The target is an OsmC family protein from Haemophilus influenzae: MKLFTPNDSISLYSQVNFDNQSLQKSAVDYFAVSILGGILSSVKAHFAQQRADIVEMEGKIWLNLANPLTLLGVRGYSEQPVINDGKIKIFISSDLTDETFTQLTQNALRYCFIYNTITKAFPLNIEFEQVL

The starting binder is a nanobody, numbered sequentially along its chain: QVQLVESGGGLVQAGGSLRLSCAASGILSELDFAAWYRQDPGKQRALVARINSGGVTIYDDSVKGRFTISRDNAKNTVHLQMNSLKPEDTAVYYCNAIEQLPYKEYWGQGTQVTVSS

In silico complex, binder last:
Amino acid sequence: MKLFTPNDSISLYSQVNFDNQSLQKSAVDYFAVSILGGILSSVKAHFAQQRADIVEMEGKIWLNLANPLTLLGVRGYSEQPVINDGKIKIFISSDLTDETFTQLTQNALRYCFIYNTITKAFPLNIEFEQVL
Amino acid sequence: QVQLVESGGGLVQAGGSLRLSCAASGILSELDFAAWYRQDPGKQRALVARINSGGVTIYDDSVKGRFTISRDNAKNTVHLQMNSLKPEDTAVYYCNAIEQLPYKEYWGQGTQVTVSS
């Protein structure tokens, strides 16, 4: 399973490299990947429960931050850095009708613990695309 | 299906106050987020304030302490109380609402706020 960020990807294996000050950006990236990974896992489980096969699944996540200058430690900025909103795009290789695909993906989100928790804090726009 | 209509914009002197209102045609309590955005010429819309269904609010740094977002589910409205207005607050203000599942985003037509010095 591959997870993608806007300009990079992180494998879910054991190898994650850390650098100096980029660790805080890296921490936000890990938070984003954890959201995406949790949602992908819930979708996979729901499709399996409904006996719908997934050949391959990939996703990308984008987060929009508020008050990022506070996060970077810029003097004179003290408002809380928060996530304003996010977008996720998920590609699913399956052979369902458009109607069934939409129903399964929407129902997968309805029962996804991560999705229902995170969307209390900020909007998260998730787009699904069925691919070959 | 939700339609949003803003009102309450206008011209005001610096230091004054305005109260923006956003009337929703659907059931506001079924929307997960309501917000006010502003747009300056040539720029993307920027979040000013947001309130979730539980009443938790966030504000842009430039307006905290001066602006207050609120929602009235009984009247199906969202408000932005704008106090201590500055010329820098001059912009078109848009009401926004989000239904989270299925994801749908709604926008008003915008209302002009002009703060004279």

All structures and effects here are computed, and none has been confirmed by experiment.

Does Ile58→Arg, in the binder's CDR2, favour binding or disfavour it?

Prediction: Favours it. Isoleucine only grazes the target's Asn84, whereas arginine lies against Val82 and hydrogen bonds to Asn84 and the backbone of Ile83. Its length and polar tip probably suit this target strand. The variant becomes the incumbent, the best design so far and the base for further edits.

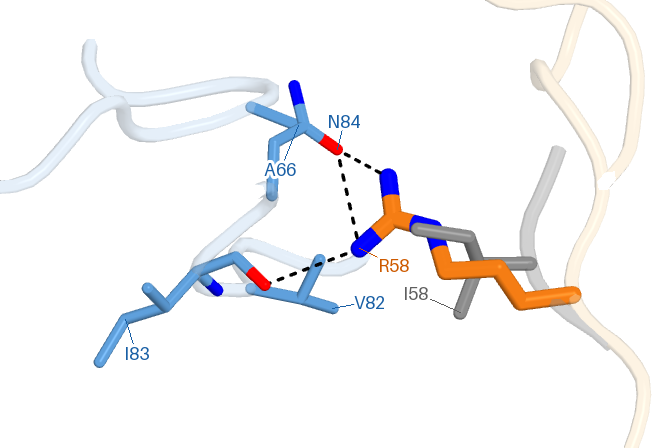
Binder edit Ile58→Arg, with the old side chain gray, the new one orange, and target residues Ala66, Val82, Ile83 and Asn84 blue. Dashes in these pictures mark polar contacts in a single prediction; the text follows the consensus of the predictions, so the two can differ.

Do Asn52→Thr and Arg58→Val, both in CDR2, weaken binding?

Prediction: Yes, they do. Threonine loses asparagine's hydrogen bond to the backbone of target Lys120. Valine still touches the target's Val82 but cannot form arginine's hydrogen bonds. Either loss could be responsible, and the incumbent stays.

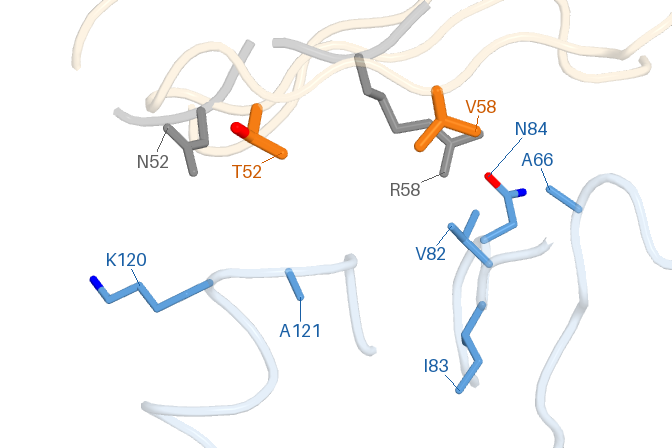
Arg58→Val and Asn52→Thr beside target Val82, Ile83, Asn84 and Lys120.

Are Phe33→Trp, Arg50→Asp, Leu101→Ile and Tyr103→Glu tolerated without loss of affinity?

Prediction: No, much affinity is lost, and no reliable complex emerges. In the incumbent, CDR1's Phe33 rests on target Thr119, Ala121, Phe122 and Pro123, while CDR2's Arg50 hydrogen bonds to the Asn84 backbone. In CDR3, Leu101 meets a target helix and Tyr103 a strand. With all these changed, no single edit can be blamed. The set is discarded.

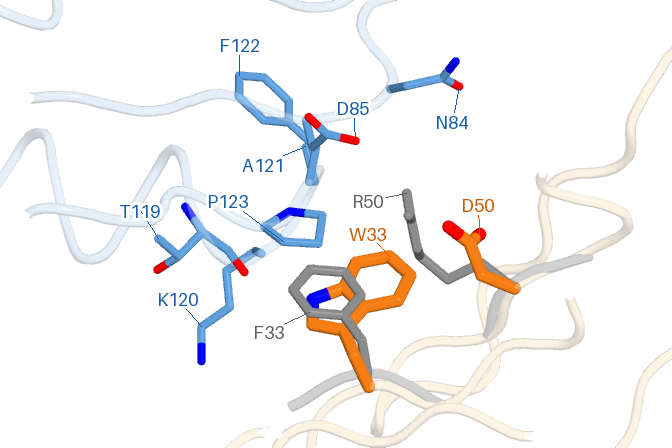
Phe33→Trp and Arg50→Asp overlaid on the incumbent's pose, near target Asn84 and Thr119 to Pro123.

What impact do Gly54→Asp in CDR2 and Gln100→Leu in CDR3 have on binding strength?

Prediction: Binding strength increases. Glycine has no stable contact, but aspartate forms a salt bridge with target Lys120. Leucine gives up glutamine's side-chain hydrogen bonds to the target's Tyr115 and Leu124, keeps the backbone bond to Tyr115, and sits against Thr119 and Pro123. Binder Lys64 also gains a hydrogen bond to target Gln80. Charge pairing, nonpolar packing or both may help, and both edits carry forward.

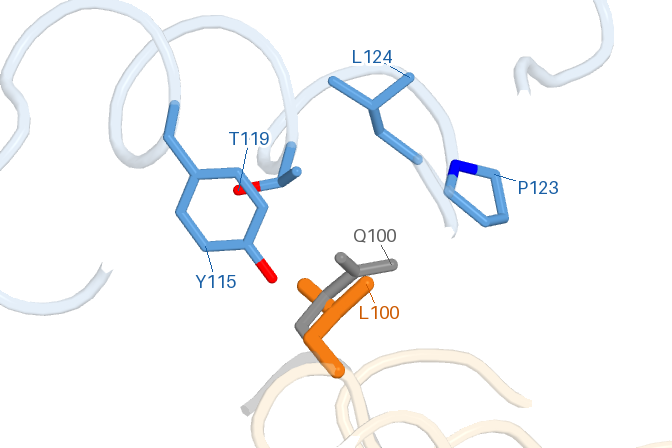
Gln100→Leu among target Tyr115, Thr119, Pro123 and Leu124.

Does Phe33→Ser favour binding or disfavour it?

Prediction: Disfavours it strongly, leaving no dependable binding arrangement. Small, polar serine presumably cannot replace the ring's broad contact with target Thr119, Ala121, Phe122 and Pro123. Phenylalanine stays.

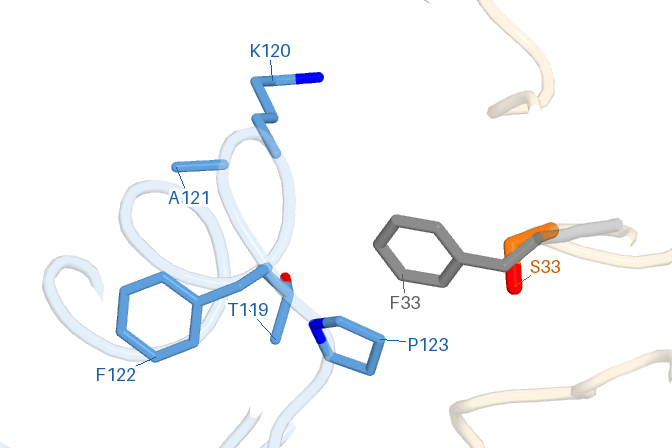
Phe33→Ser beside target Thr119 to Pro123.

Does Leu101→Ile weaken binding?

Prediction: No, binding looks unaffected. Isoleucine keeps leucine's contacts with target Gln106, Leu109 and Arg110 and adds Tyr115, although binder Leu100 loses its backbone hydrogen bond to that tyrosine. This helix seems to accept either hydrophobic isomer. The incumbent keeps leucine.

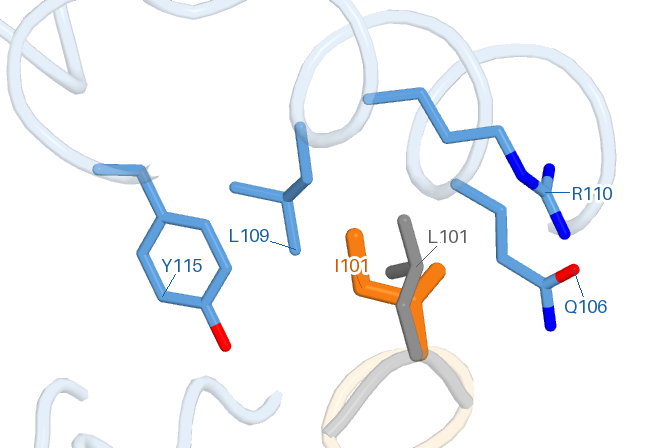
Leu101→Ile against target Gln106, Leu109, Arg110 and Tyr115.

Are Asn52→Ala, Asp54→Asn, Ile98→Tyr and Tyr103→Phe tolerated without loss of affinity?

Prediction: No, affinity falls sharply, and the nanobody cannot be placed with confidence. The CDR2 edits remove the groups that hydrogen bond and pair charges with target Lys120. In CDR3, tyrosine adds bulk where Ile98 meets the target's Pro123, and position 103 loses a hydroxyl. Their separate effects are unknown, and none is kept.

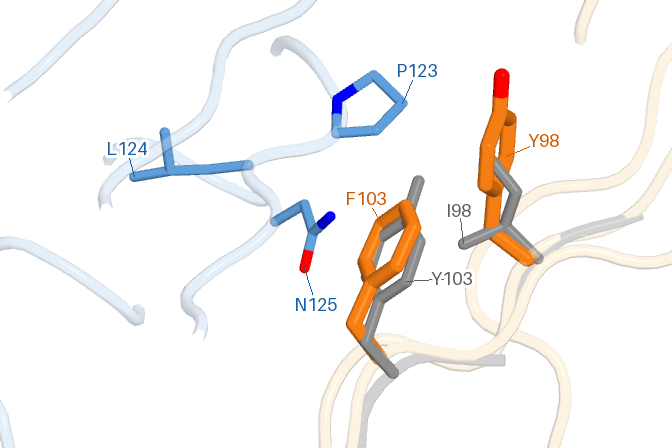
Tyr103→Phe and Ile98→Tyr near target Pro123, Leu124 and Asn125.

What impact do Leu31→Met, Ala34→Val, Leu101→Ile and Tyr103→Trp have on binding strength?

Prediction: Binding strength increases. Tryptophan covers target Leu124 and Asn125, as tyrosine does, and extends to Pro123. Isoleucine again adds contact with the target's Tyr115, an edit that is neutral alone. CDR1 positions 31 and 34 make no lasting target contact before or after. The larger ring is a plausible cause, though indirect effects from CDR1 are possible. All four edits join the incumbent.

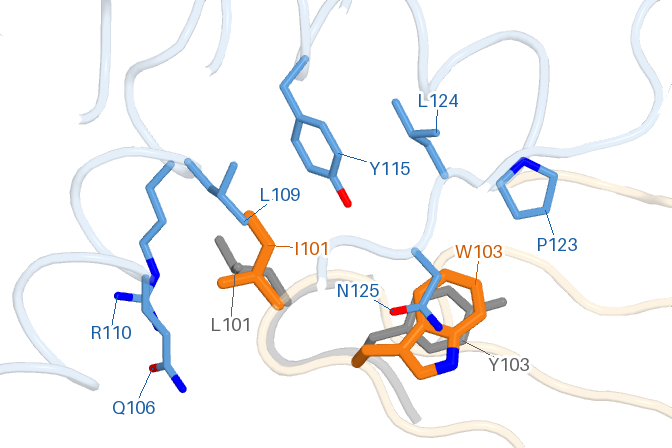
Leu101→Ile and Tyr103→Trp with target Gln106, Leu109, Arg110, Tyr115 and Pro123 to Asn125.

Does Leu100→Trp favour binding or disfavour it?

Prediction: Disfavours it heavily, and no credible complex remains. Leucine nestles against target Thr119, where there may be too little room for a rigid double ring. Leucine is retained.

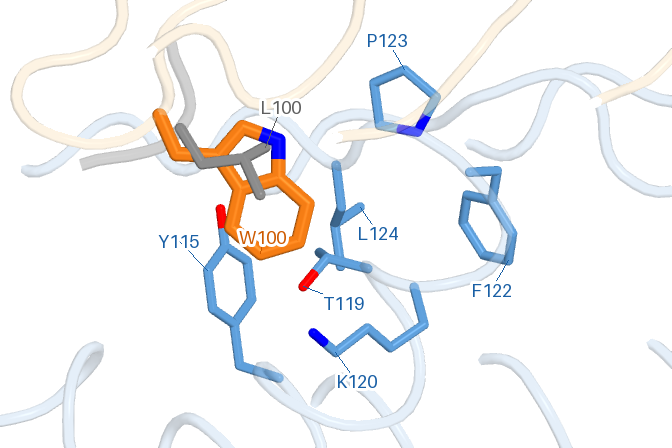
Leu100→Trp overlaid on the incumbent's pose, near target Tyr115, Thr119 and Pro123.

Do Leu100→Ile and Trp103→Gln weaken binding?

Prediction: Yes, greatly. Isoleucine still touches target Thr119 and adds packing and a backbone hydrogen bond with Tyr115. Glutamine abandons tryptophan's patch, target Pro123 to Asn125, for a backbone hydrogen bond with Ile126. Binder Asn52 and Asp54 also lose their hold on target Lys120. The new bonds apparently cannot offset these losses, and the incumbent stands.

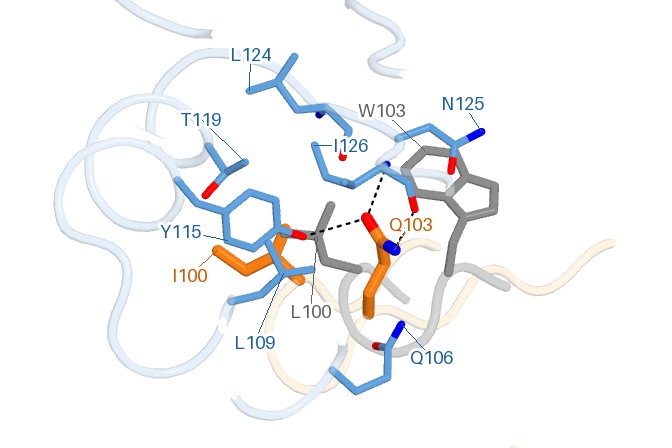
Trp103→Gln and Leu100→Ile near target Tyr115, Thr119 and Leu124 to Ile126.

Are Phe33→Val, Asn52→Tyr, Arg58→Gln and Ile101→Leu tolerated without loss of affinity?

Prediction: No, affinity is lost. Of phenylalanine's target partners, valine reaches only Pro123. Tyr52 and Gln58 bond to the backbone of target Ala121 instead of holding Lys120 and the Val82 to Asn84 strand, and binder Asp54 loses its salt bridge. Leu101 covers less of the target helix. The damage cannot be assigned to one edit, and all are dropped.

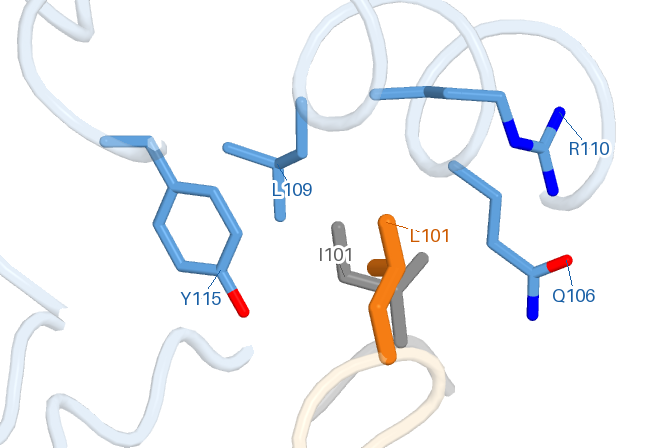
Ile101→Leu beside target Gln106, Leu109, Arg110 and Tyr115.

What impact does Trp103→Gln alone have on binding strength?

Prediction: Binding strength decreases steeply, with no trustworthy pose. This edit could therefore account for the earlier loss alongside Leu100→Ile. Flexible, polar glutamine is probably a poor substitute for a flat ring over target Pro123, Leu124 and Asn125. Tryptophan stays.

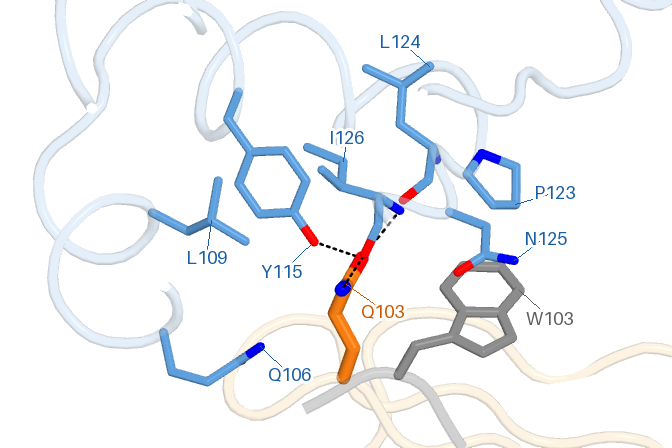
Trp103→Gln near target Pro123 to Ile126.

Do Val34→Ala, Arg58→Ile, Leu100→Gln and Ile101→Leu favour binding or disfavour it?

Prediction: They disfavour it. Each restores a starting residue. Gln100 regains hydrogen bonds to target Tyr115 and Leu124, Leu101 loses contact with Gln106, and position 34 remains out of contact. Ile58 merely brushes the target's Asn84. Losing arginine's bonds is a likely contributor, given the first trial. The incumbent is unchanged.

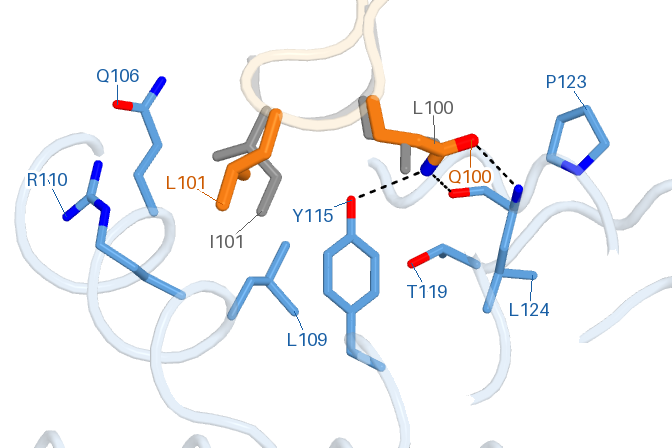
Leu100→Gln and Ile101→Leu among target Gln106, Leu109, Tyr115, Thr119 and Leu124.

Do Phe33→Gln and Leu100→Phe weaken binding?

Prediction: Yes, severely, and no convincing complex forms. Position 33 loses the ring that covers target Ala121 to Pro123, while position 100 gains one beside Thr119, where tryptophan also fares badly. Either edit might suffice, and neither is adopted.

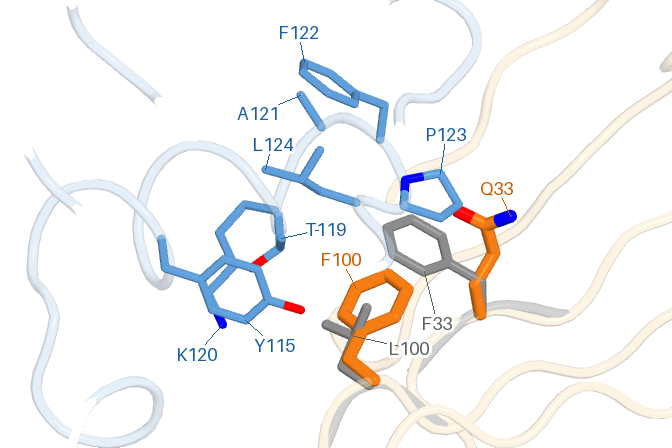
Leu100→Phe and Phe33→Gln overlaid on the incumbent's pose, near target Tyr115 and Thr119 to Leu124.

Are Phe33→Ser, Asn52→Asp, Asp54→Glu and Pro102→Ile tolerated without loss of affinity?

Prediction: No, the loss is large and the pose uncertain. The CDR2 edits alter the residues holding target Lys120, and CDR3's Pro102 only skims the target's Gln106. Because Phe33→Ser is so damaging alone, little can be learned about its companions. The incumbent remains.

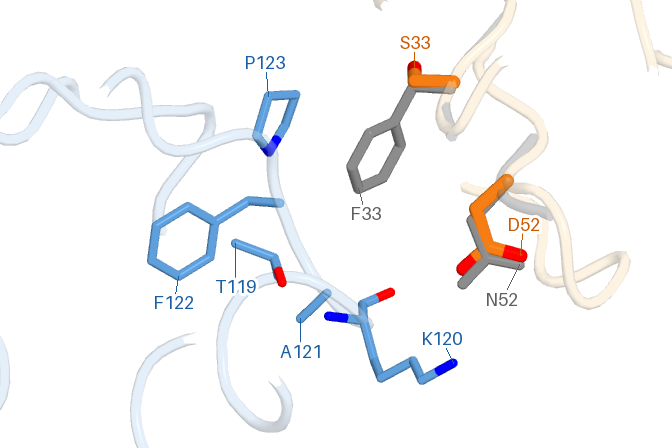
Phe33→Ser and Asn52→Asp overlaid on the incumbent's pose, beside target Thr119 to Pro123.

What impact does Phe33→Arg have on binding strength?

Prediction: Binding strength drops sharply, and no reliable placement is found. Arginine is large but brings charge to the mostly nonpolar patch of target Ala121, Phe122 and Pro123, suggesting that size alone cannot replace phenylalanine. The edit is rejected.

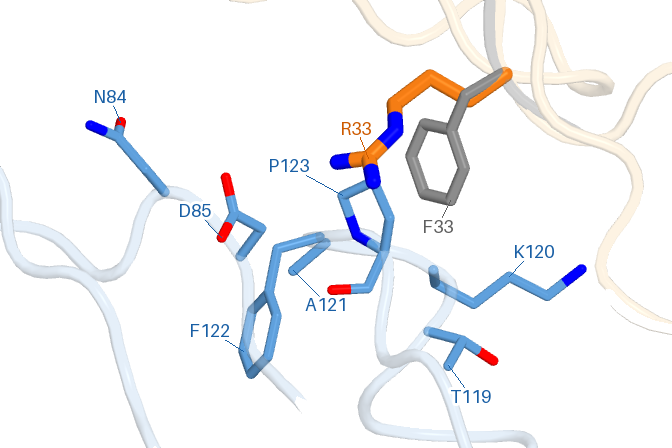
Phe33→Arg overlaid on the incumbent's pose, near target Asp85 and Thr119 to Pro123.

The best design overall carries Leu31→Met, Ala34→Val, Gly54→Asp, Ile58→Arg, Gln100→Leu, Leu101→Ile and Tyr103→Trp. It has a confidently modelled interface and is predicted to bind far better than the start.

Its sequence is: QVQLVESGGGLVQAGGSLRLSCAASGILSEMDFVAWYRQDPGKQRALVARINSDGVTRYDDSVKGRFTISRDNAKNTVHLQMNSLKPEDTAVYYCNAIELIPWKEYWGQGTQVTVSS

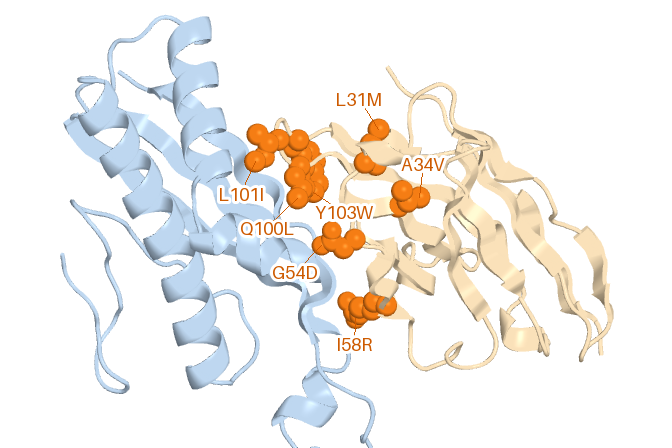
The final complex, with the target pale blue, the binder pale orange, and side chains that differ from the start as orange spheres.

The predictions favour a binder that covers the target's Thr119 to Asn125 stretch with nonpolar side chains: phenylalanine at binder position 33, tryptophan at 103 and medium-sized leucine at 100. Binder Ile98 also rests there, though it is never varied alone. Position 101 takes leucine or isoleucine against the target helix around Leu109.

Around this core, the favoured contacts are polar. Binder Arg58, the only individually demonstrated gain in predicted binding, and Arg50 hydrogen bond to the target strand at Ile83 and Asn84. Binder Asn52 and Asp54 hold the backbone and charge of target Lys120, although their separate contributions are untested.

The predictions argue against small or polar residues at binder position 33, bulky rings at 100, glutamine at 103, and short hydrophobic side chains in place of Arg58.